# Minibinder variants against ribosomal protein uL6

The target is large ribosomal subunit protein uL6 from Thermoplasmata.

Target sequence: MVTIAEIKEIISLPDKISASQIDAAVTIKGEKGELTREFSHPKINVNVENKIIIVSCKNARRKQKALVGTFVAHLNNMIKGVSQGFEYTMKTVFSHFPIKTMVDGDYFIIENFLGERAPRKALILEGVTVKAKAEDVFVSGIDKEKVGQTVANIELATKVKNRDIRVFQDGVYRTSKGEN

Starting binder: HEVEVTERSMRHLRDALMKLIRDVRSGKQGRRERAADEREIRIIRELITQGERGQAEMEAEARQ

In silico complex, binder last:
């Protein structure tokens, strides 16, 4: 007896959210803007209807089922991004050298890190907004991946490699899970 | 042979179906919008039928 399975995952679109598709590129539009992402895999089909999106895979093994789940997660993040947006909160931490932070063009600037004269910089990805208020830093945007990468850039900008991290914990760190 | 539709996806399909049926019955839609919704209702009913068949098949197989 041969067991053959097709898996289908369904995403329903909330009110005021629309989706369209050209080949593998899915565009999702909402109140905060629009996002486009390519969903291409030889065994996985993404089909956009009026109010639902269908992600399907024939003869799905464990790897393909996991990838279907990944596609569904990406689509849900796009829906949330264009409707609600994403925001991370971060905090400056220091012992002796008060850190000063500011946004300068495409960069988040970190001054006086461990008393260093040269500032540290983190690239802010396109579409991502960073706001610094005292010791708090807010990173927001509609594209979860770009917001998350910008947060990572900020965390990595104060990475210390030649010091004992149990003693030198100064830096800028994420304090939230990225939900609004 | 059969299609697996997760229980979460089945709930989404049923919710979308009920929403579409309400929109069509409301009489507030134009002709194009109603025709599009009626077409989608047919698609969603087929997906629900597929999911129910797949669930019944998996349950029968598990009892063996």
């Amino acid at each position: 007896m041969v067991t053959i399975a097709e898996i289908k995952e369904i995403i329903s679109l909330p009110d005021k959210i629309s989706a369209s598709q050209i080949d593998a590129a899915v565009t999702i539009k909402g109140e905060k803007g629009e996002l486009t992402r390519e969903f291409s895999h030889p065994k996985i089909n993404v089909n956009v209807e009026n109010k639902i999106i269908i992600v399907s895979c024939k003869n799905a093994r464990r790897k393909q089922k996991a990838l279907v789940g990944t596609f569904v997660a990406h689509l849900n993040n796009m829906i949330k991004g264009v409707s609600q947006g994403f925001e991370y909160t971060m905090k400056t931490v220091f012992s002796h050298f008060p850190i000063k932070t500011m946004v300068d063009g495409d960069y988040f600037i970190i001054e006086n890190f461990l008393g260093e004269r040269a500032p540290r910089k983190a690239l802010i990805l396109e579409g991502v907004t960073v706001k610094a208020k005292a010791e708090d830093v807010f990173v927001s945007g509609i594209d979860k991946e770009k917001v998350g990468q910008t947060v990572a850039n900020i965390e990595l900008a104060t990475k210390v490699k030649n010091r004992d991290i149990r003693v030198f914990q100064d830096g800028v760190y994420r304090t939230s899970k990225g939900e609004n | 042979h059969e299609v697996e539709v997760t229980e979460r996806s089945m709930r989404h399909l049923r919710d979308a179906l009920m929403k579409l049926i309400r929109d069509v019955r409301s009489g507030k839609q134009g002709r194009r919008e109603r025709a599009a919704d009626e077409r989608e209702i047919r698609i969603i009913r087929e997906l629900i039928t597929q999911g129910e068949r797949g669930q019944a098949e998996m349950e029968a197989e598990a009892r063996q």

Every structure and effect on binding here is predicted by computation rather than measured.

## The binder's strand and second helix

Q: With the starting binder as the template, what does V3F in its strand do?

A: It is predicted to impair binding. V3 rests against target E6 and K8, whereas with phenylalanine the binder cannot be placed reliably. The site may lack room for a larger side chain, and the template keeps valine.

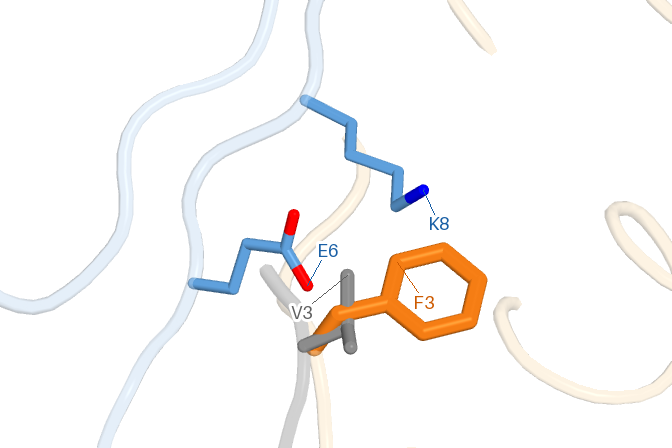
V3F beside target E6 and K8, with the old side chain gray, the new one orange and target residues blue. Here and below, any dashes link polar atoms that lie close in one sampled model; the description keeps to bonds found in a majority of the models.

Q: How does E40T, in the second helix, fare?

A: It is expected to help, and becomes the template. E40 hydrogen-bonds to the backbone of target N50, K51 and I52. T40 touches and hydrogen-bonds to N50 alone, while binder I43 gains contact with target E49. A shorter side chain may let the helix settle better against this loop.

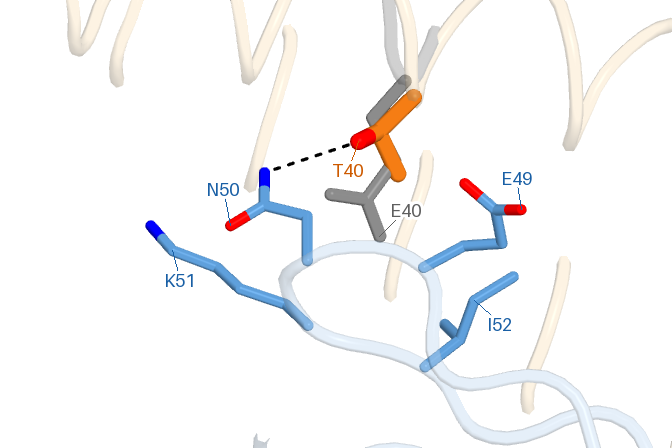
E40T with target E49, N50, K51 and I52.

Q: What about H1M at the N-terminus with A36Y in the second helix?

A: This variant scores below the template. Binder H1 grazes target A5, and methionine finds no stable partner. Y36 leans on target N50 more than alanine does, but binder E4 loses its salt bridge to target K65. Either replacement could be responsible.

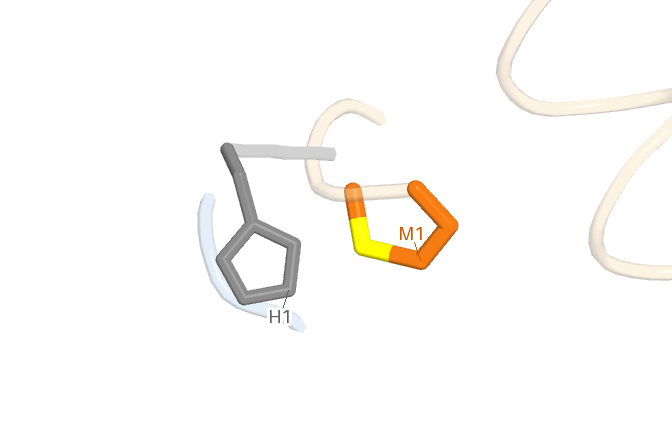
H1M, with the old binder laid onto the new pose and no target residue near enough to draw.

Q: Suppose E4I in the strand accompanies E61M in the second helix?

A: The pair is computed to be favorable and is carried forward. Binder I4 keeps the backbone hydrogen bonds to target E6 and K8, trading glutamate's contacts with target I7 and K65 for nonpolar contact with the target's own I4. M61 still touches target M1 but gives up hydrogen bonds to the backbone of target M1 and V2. Hydrophobic packing may repay the lost polar bonds, though neither replacement is tested alone.

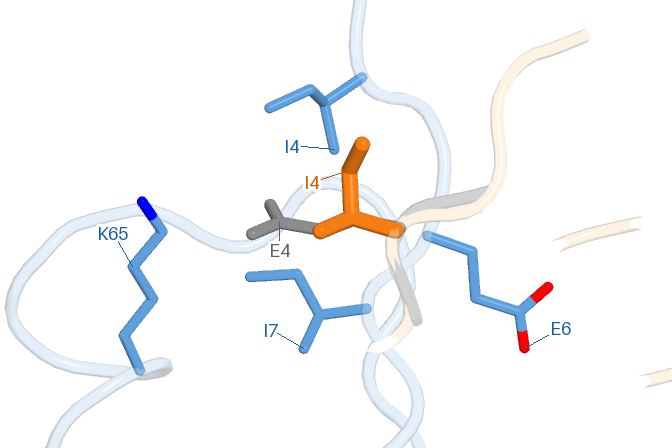
Binder E4I with target I4, E6, I7 and K65.

## Both helices and the strand pairing

Q: What happens when H1M is paired with L20D in the first helix?

A: The variant is expected to be a much weaker binder. Methionine now sits against target A5, and D20 forms a salt bridge with target K51, which leucine only brushes. These apparent gains do not explain the result.

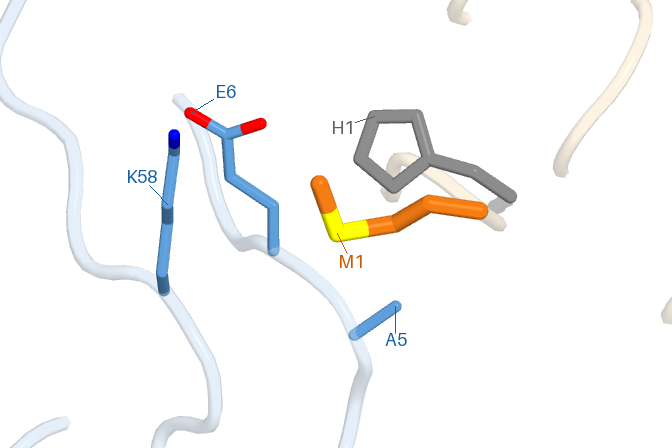
H1M with target A5, E6 and K58.

Q: How do V3K in the strand and V5D in the following loop compare with the template?

A: They score far below it. V3 lies against target K8 and V5 skims it, but the variant has no dependable modelled pose. Lysine may be too long for position 3 or be repelled by K8, and aspartate may contribute too.

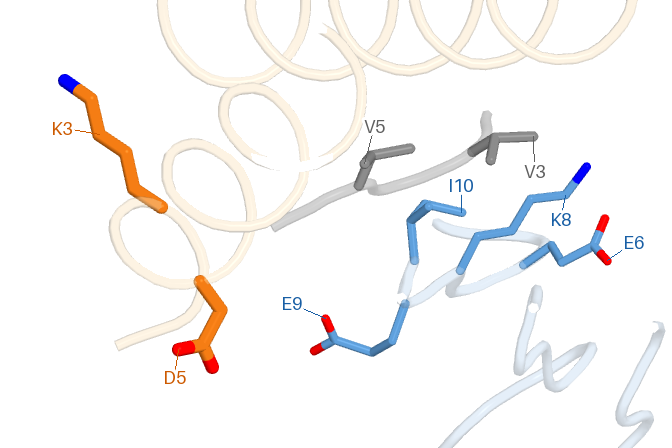
V3K and V5D laid onto the earlier design's pose, with target E6, K8, E9 and I10.

Q: What follows from K19L in the first helix and L47F in the second?

A: They are predicted to impair binding greatly. Leucine gives up K19's salt bridge to target D15, although it also removes a positive charge near target K51. F47 adds target I52 to the K8 and I54 that L47 touches, while binder Q50 loses its hydrogen bond to K8. The polar losses may outweigh the gains, which also include binder V3 meeting target E6 and binder H12 bonding to target S12.

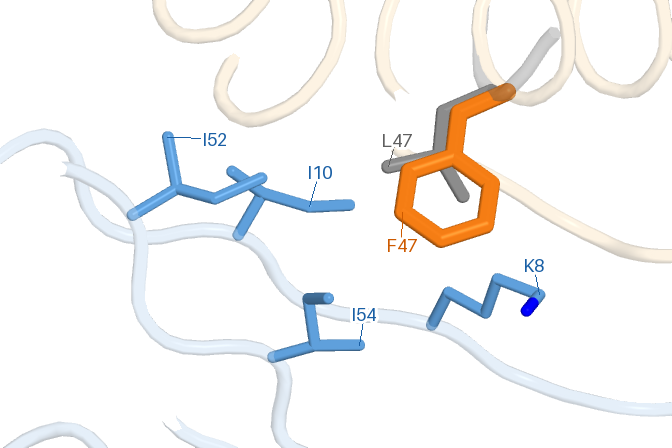
L47F among target K8, I10, I52 and I54.

Q: And V3I in the strand with D37E in the second helix?

A: This pair is computed to be strongly unfavorable. Isoleucine touches target K8 as valine does. D37, however, hydrogen-bonds to target N50 and forms a salt bridge with target K51, whereas E37 hardly contacts N50. The longer side chain may misplace the charge, though isoleucine's extra bulk could also matter.

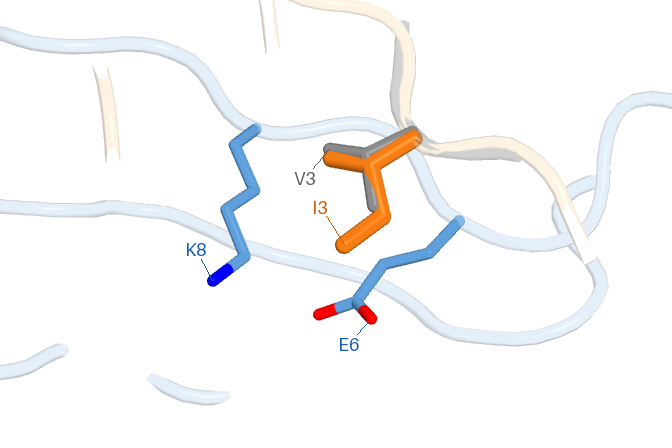
V3I beside target E6 and K8.

Q: What do E2R in the strand and A16M in the first helix bring?

A: They are predicted to improve binding, and both enter the template. R2 keeps backbone pairing with target E6 but not A5, and binder H1 gains a hydrogen bond to E6. A16 scarcely reaches target S12 and I52, while M16 lies against target S12 and K51. Methionine plausibly fills spare room, but its share of the gain is unknown.

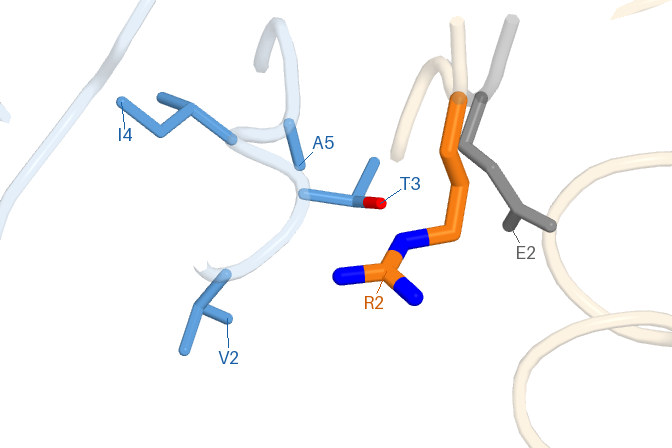
E2R with target V2, T3, I4 and A5.

Q: Where do L20Q in the first helix and E33Y in the second leave the design?

A: It scores far below the template. L20 brushes target K51 and E33 forms a salt bridge with it, but neither new residue holds a lasting target contact. Binder D37 also loses its bridge to K51. Despite new contacts from binder T6, M16 and L47, leaving that lysine without these acidic partners may be costly.

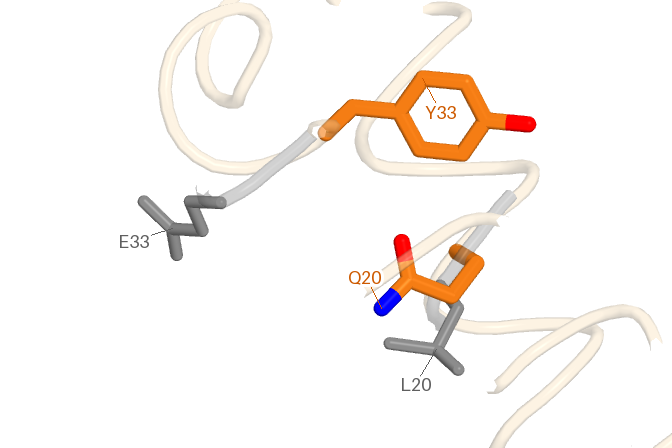
E33Y and L20Q, with the old binder laid onto the new pose and no target residue near enough to draw.

## Around target K8

Q: What does V3Y do in the strand?

A: It is expected to hurt badly. Valine's contact with target K8 gives way to a complex that cannot be modelled with confidence. As with phenylalanine, the ring may crowd the paired strands.

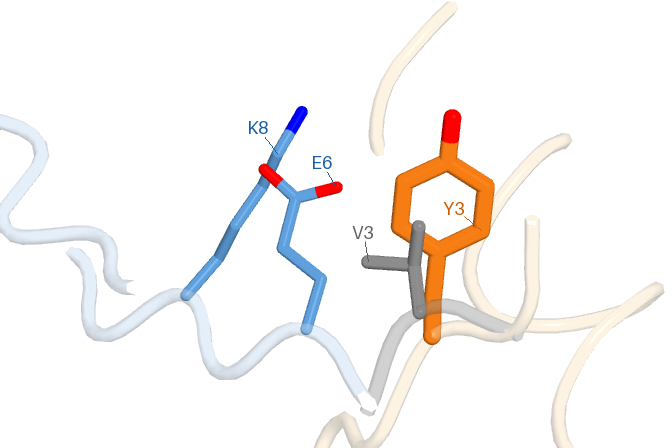
V3Y beside target E6 and K8.

Q: How about Q50E in the second helix?

A: It scores about level with the template, so Q50 stays. A hydrogen bond to target K8 becomes a salt bridge. The added attraction may be offset by the cost of drawing a charge away from water.

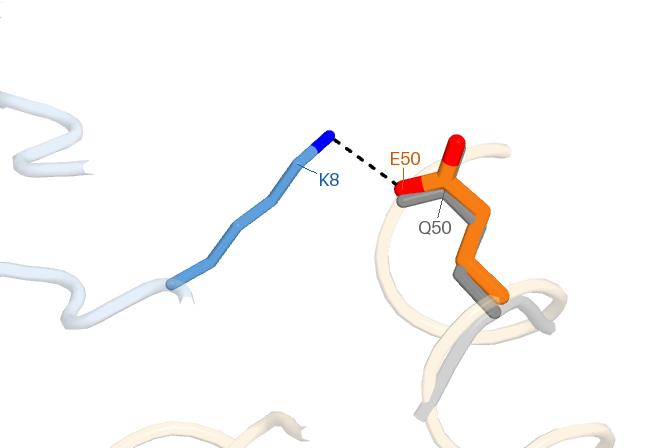
Q50E with target K8.

Q: What is the effect of V3H in the strand?

A: It is computed to be highly unfavorable. Where valine nestles against target K8, histidine leaves the binder's placement uncertain. Even this smaller, more polar ring seems a poor substitute for compact, strand-favoring valine.

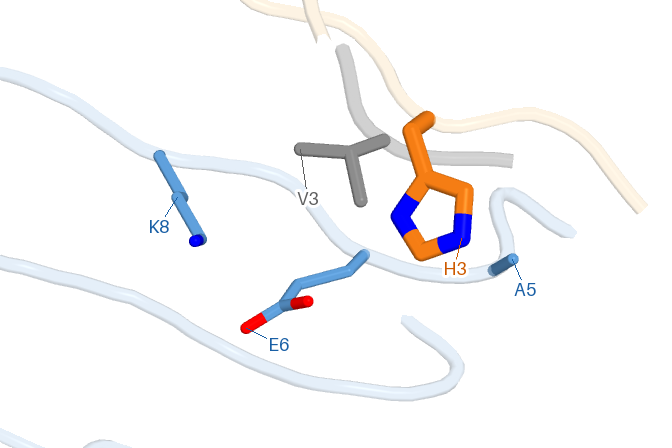
V3H with target A5, E6 and K8.

## Target E9 to S12 and the N50 loop

Q: What comes of T6S, in the loop after the strand, with H12I in the first helix?

A: The variant is expected to be a stronger binder and becomes the template. Serine keeps threonine's hydrogen bond to target E9 without its packing. I12 settles onto target I10 and S12, which histidine only skims. That fit may outweigh losing binder R8's salt bridge to E9 and M16's contact with target K51, though serine could share the credit.

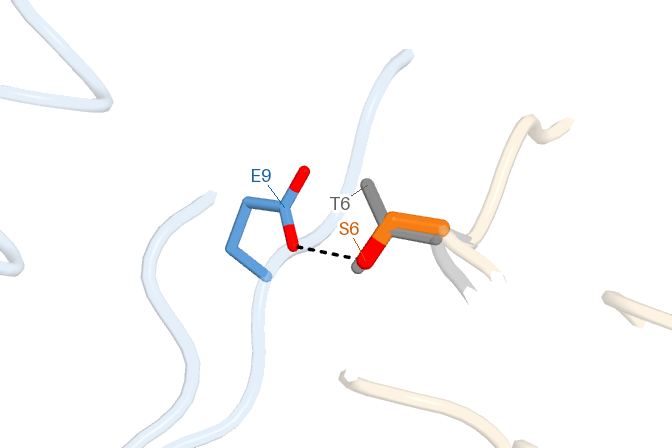
T6S with target E9.

Q: Suppose I12Q in the first helix joins Q50E in the second?

A: Predicted binding is essentially unchanged, and the template stands. Q12 gives up target I10 but hydrogen-bonds to the backbone and side chain of target S12. E50 again bridges to target K8, and binder M16 regains target K51. Since Q50E alone is about neutral, position 12 probably accepts either packing or hydrogen bonding.

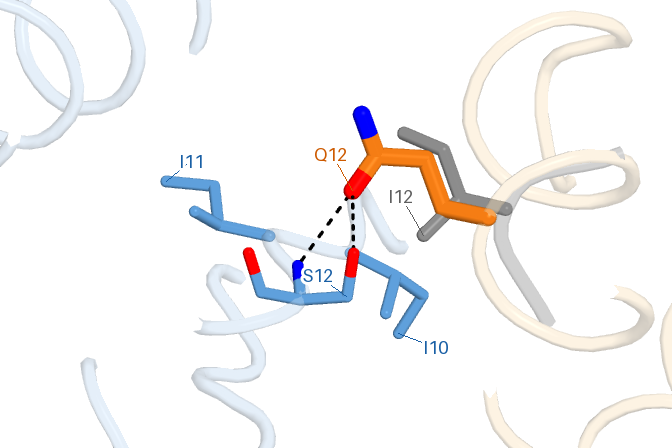
I12Q with target I10, I11 and S12.

Q: How do T40F and Q50L, both in the second helix, fare?

A: They are expected to hurt. F40 spreads across target N50, K51 and I52 but lacks threonine's hydrogen bond to N50, and binder A36 loses its backbone bond there too. L50 cannot replace glutamine's hydrogen bond to target K8. Added packing apparently fails to cover these polar losses.

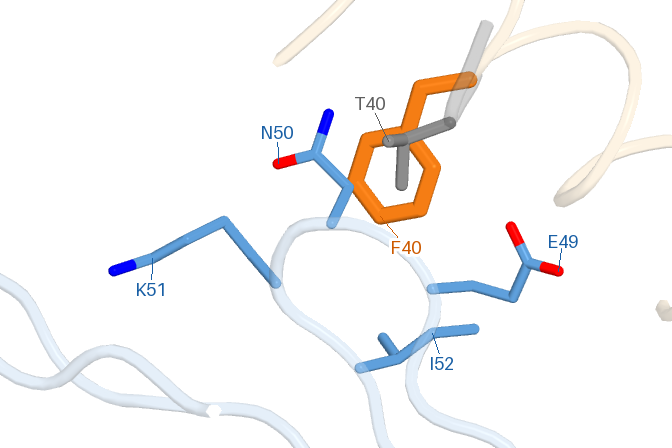
T40F with target E49, N50, K51 and I52.

## The whole interface

The best design carries E2R, E4I, T6S, H12I, A16M, E40T and E61M. It scores far above the start, with a confidently predicted interface.

Final sequence: HRVIVSERSMRILRDMLMKLIRDVRSGKQGRRERAADERTIRIIRELITQGERGQAEMEAMARQ

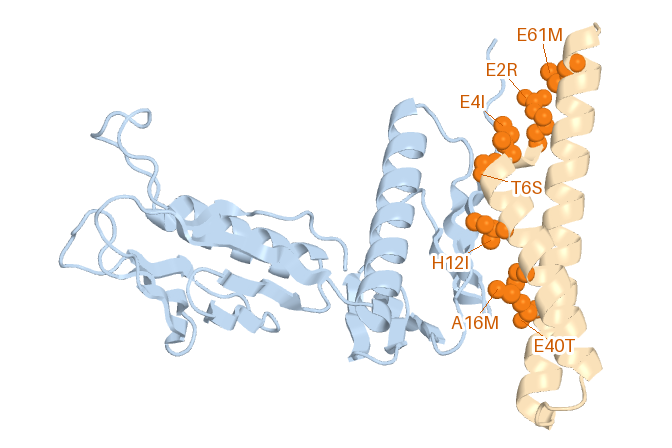
The final complex, with the target pale blue, the binder pale orange and side chains that differ from the start as orange spheres.

The predictions favor a binder strand whose positions 2 and 4 pair through their backbones with target E6 and K8, with valine between them. In the first helix, S9 hydrogen-bonds to target E9 and I10, while nonpolar I12, L13 and M16 cover target I10 and S12. Glutamine also appears acceptable at 12.

Around target N50 and K51, they favor small, polar T40 and acidic E33 and D37. Binder I43, I44 and L47 supply aliphatic packing against target E49, I52 and I54. Binder K19 pairs with target D15, and either glutamine or glutamate at 50 suits target K8.

Most clearly, the predictions disfavor rings at binder position 3. Less certainly, because those replacements come in pairs, they disfavor giving up the polar partners of target K8, D15, N50 and K51, even in return for more packing.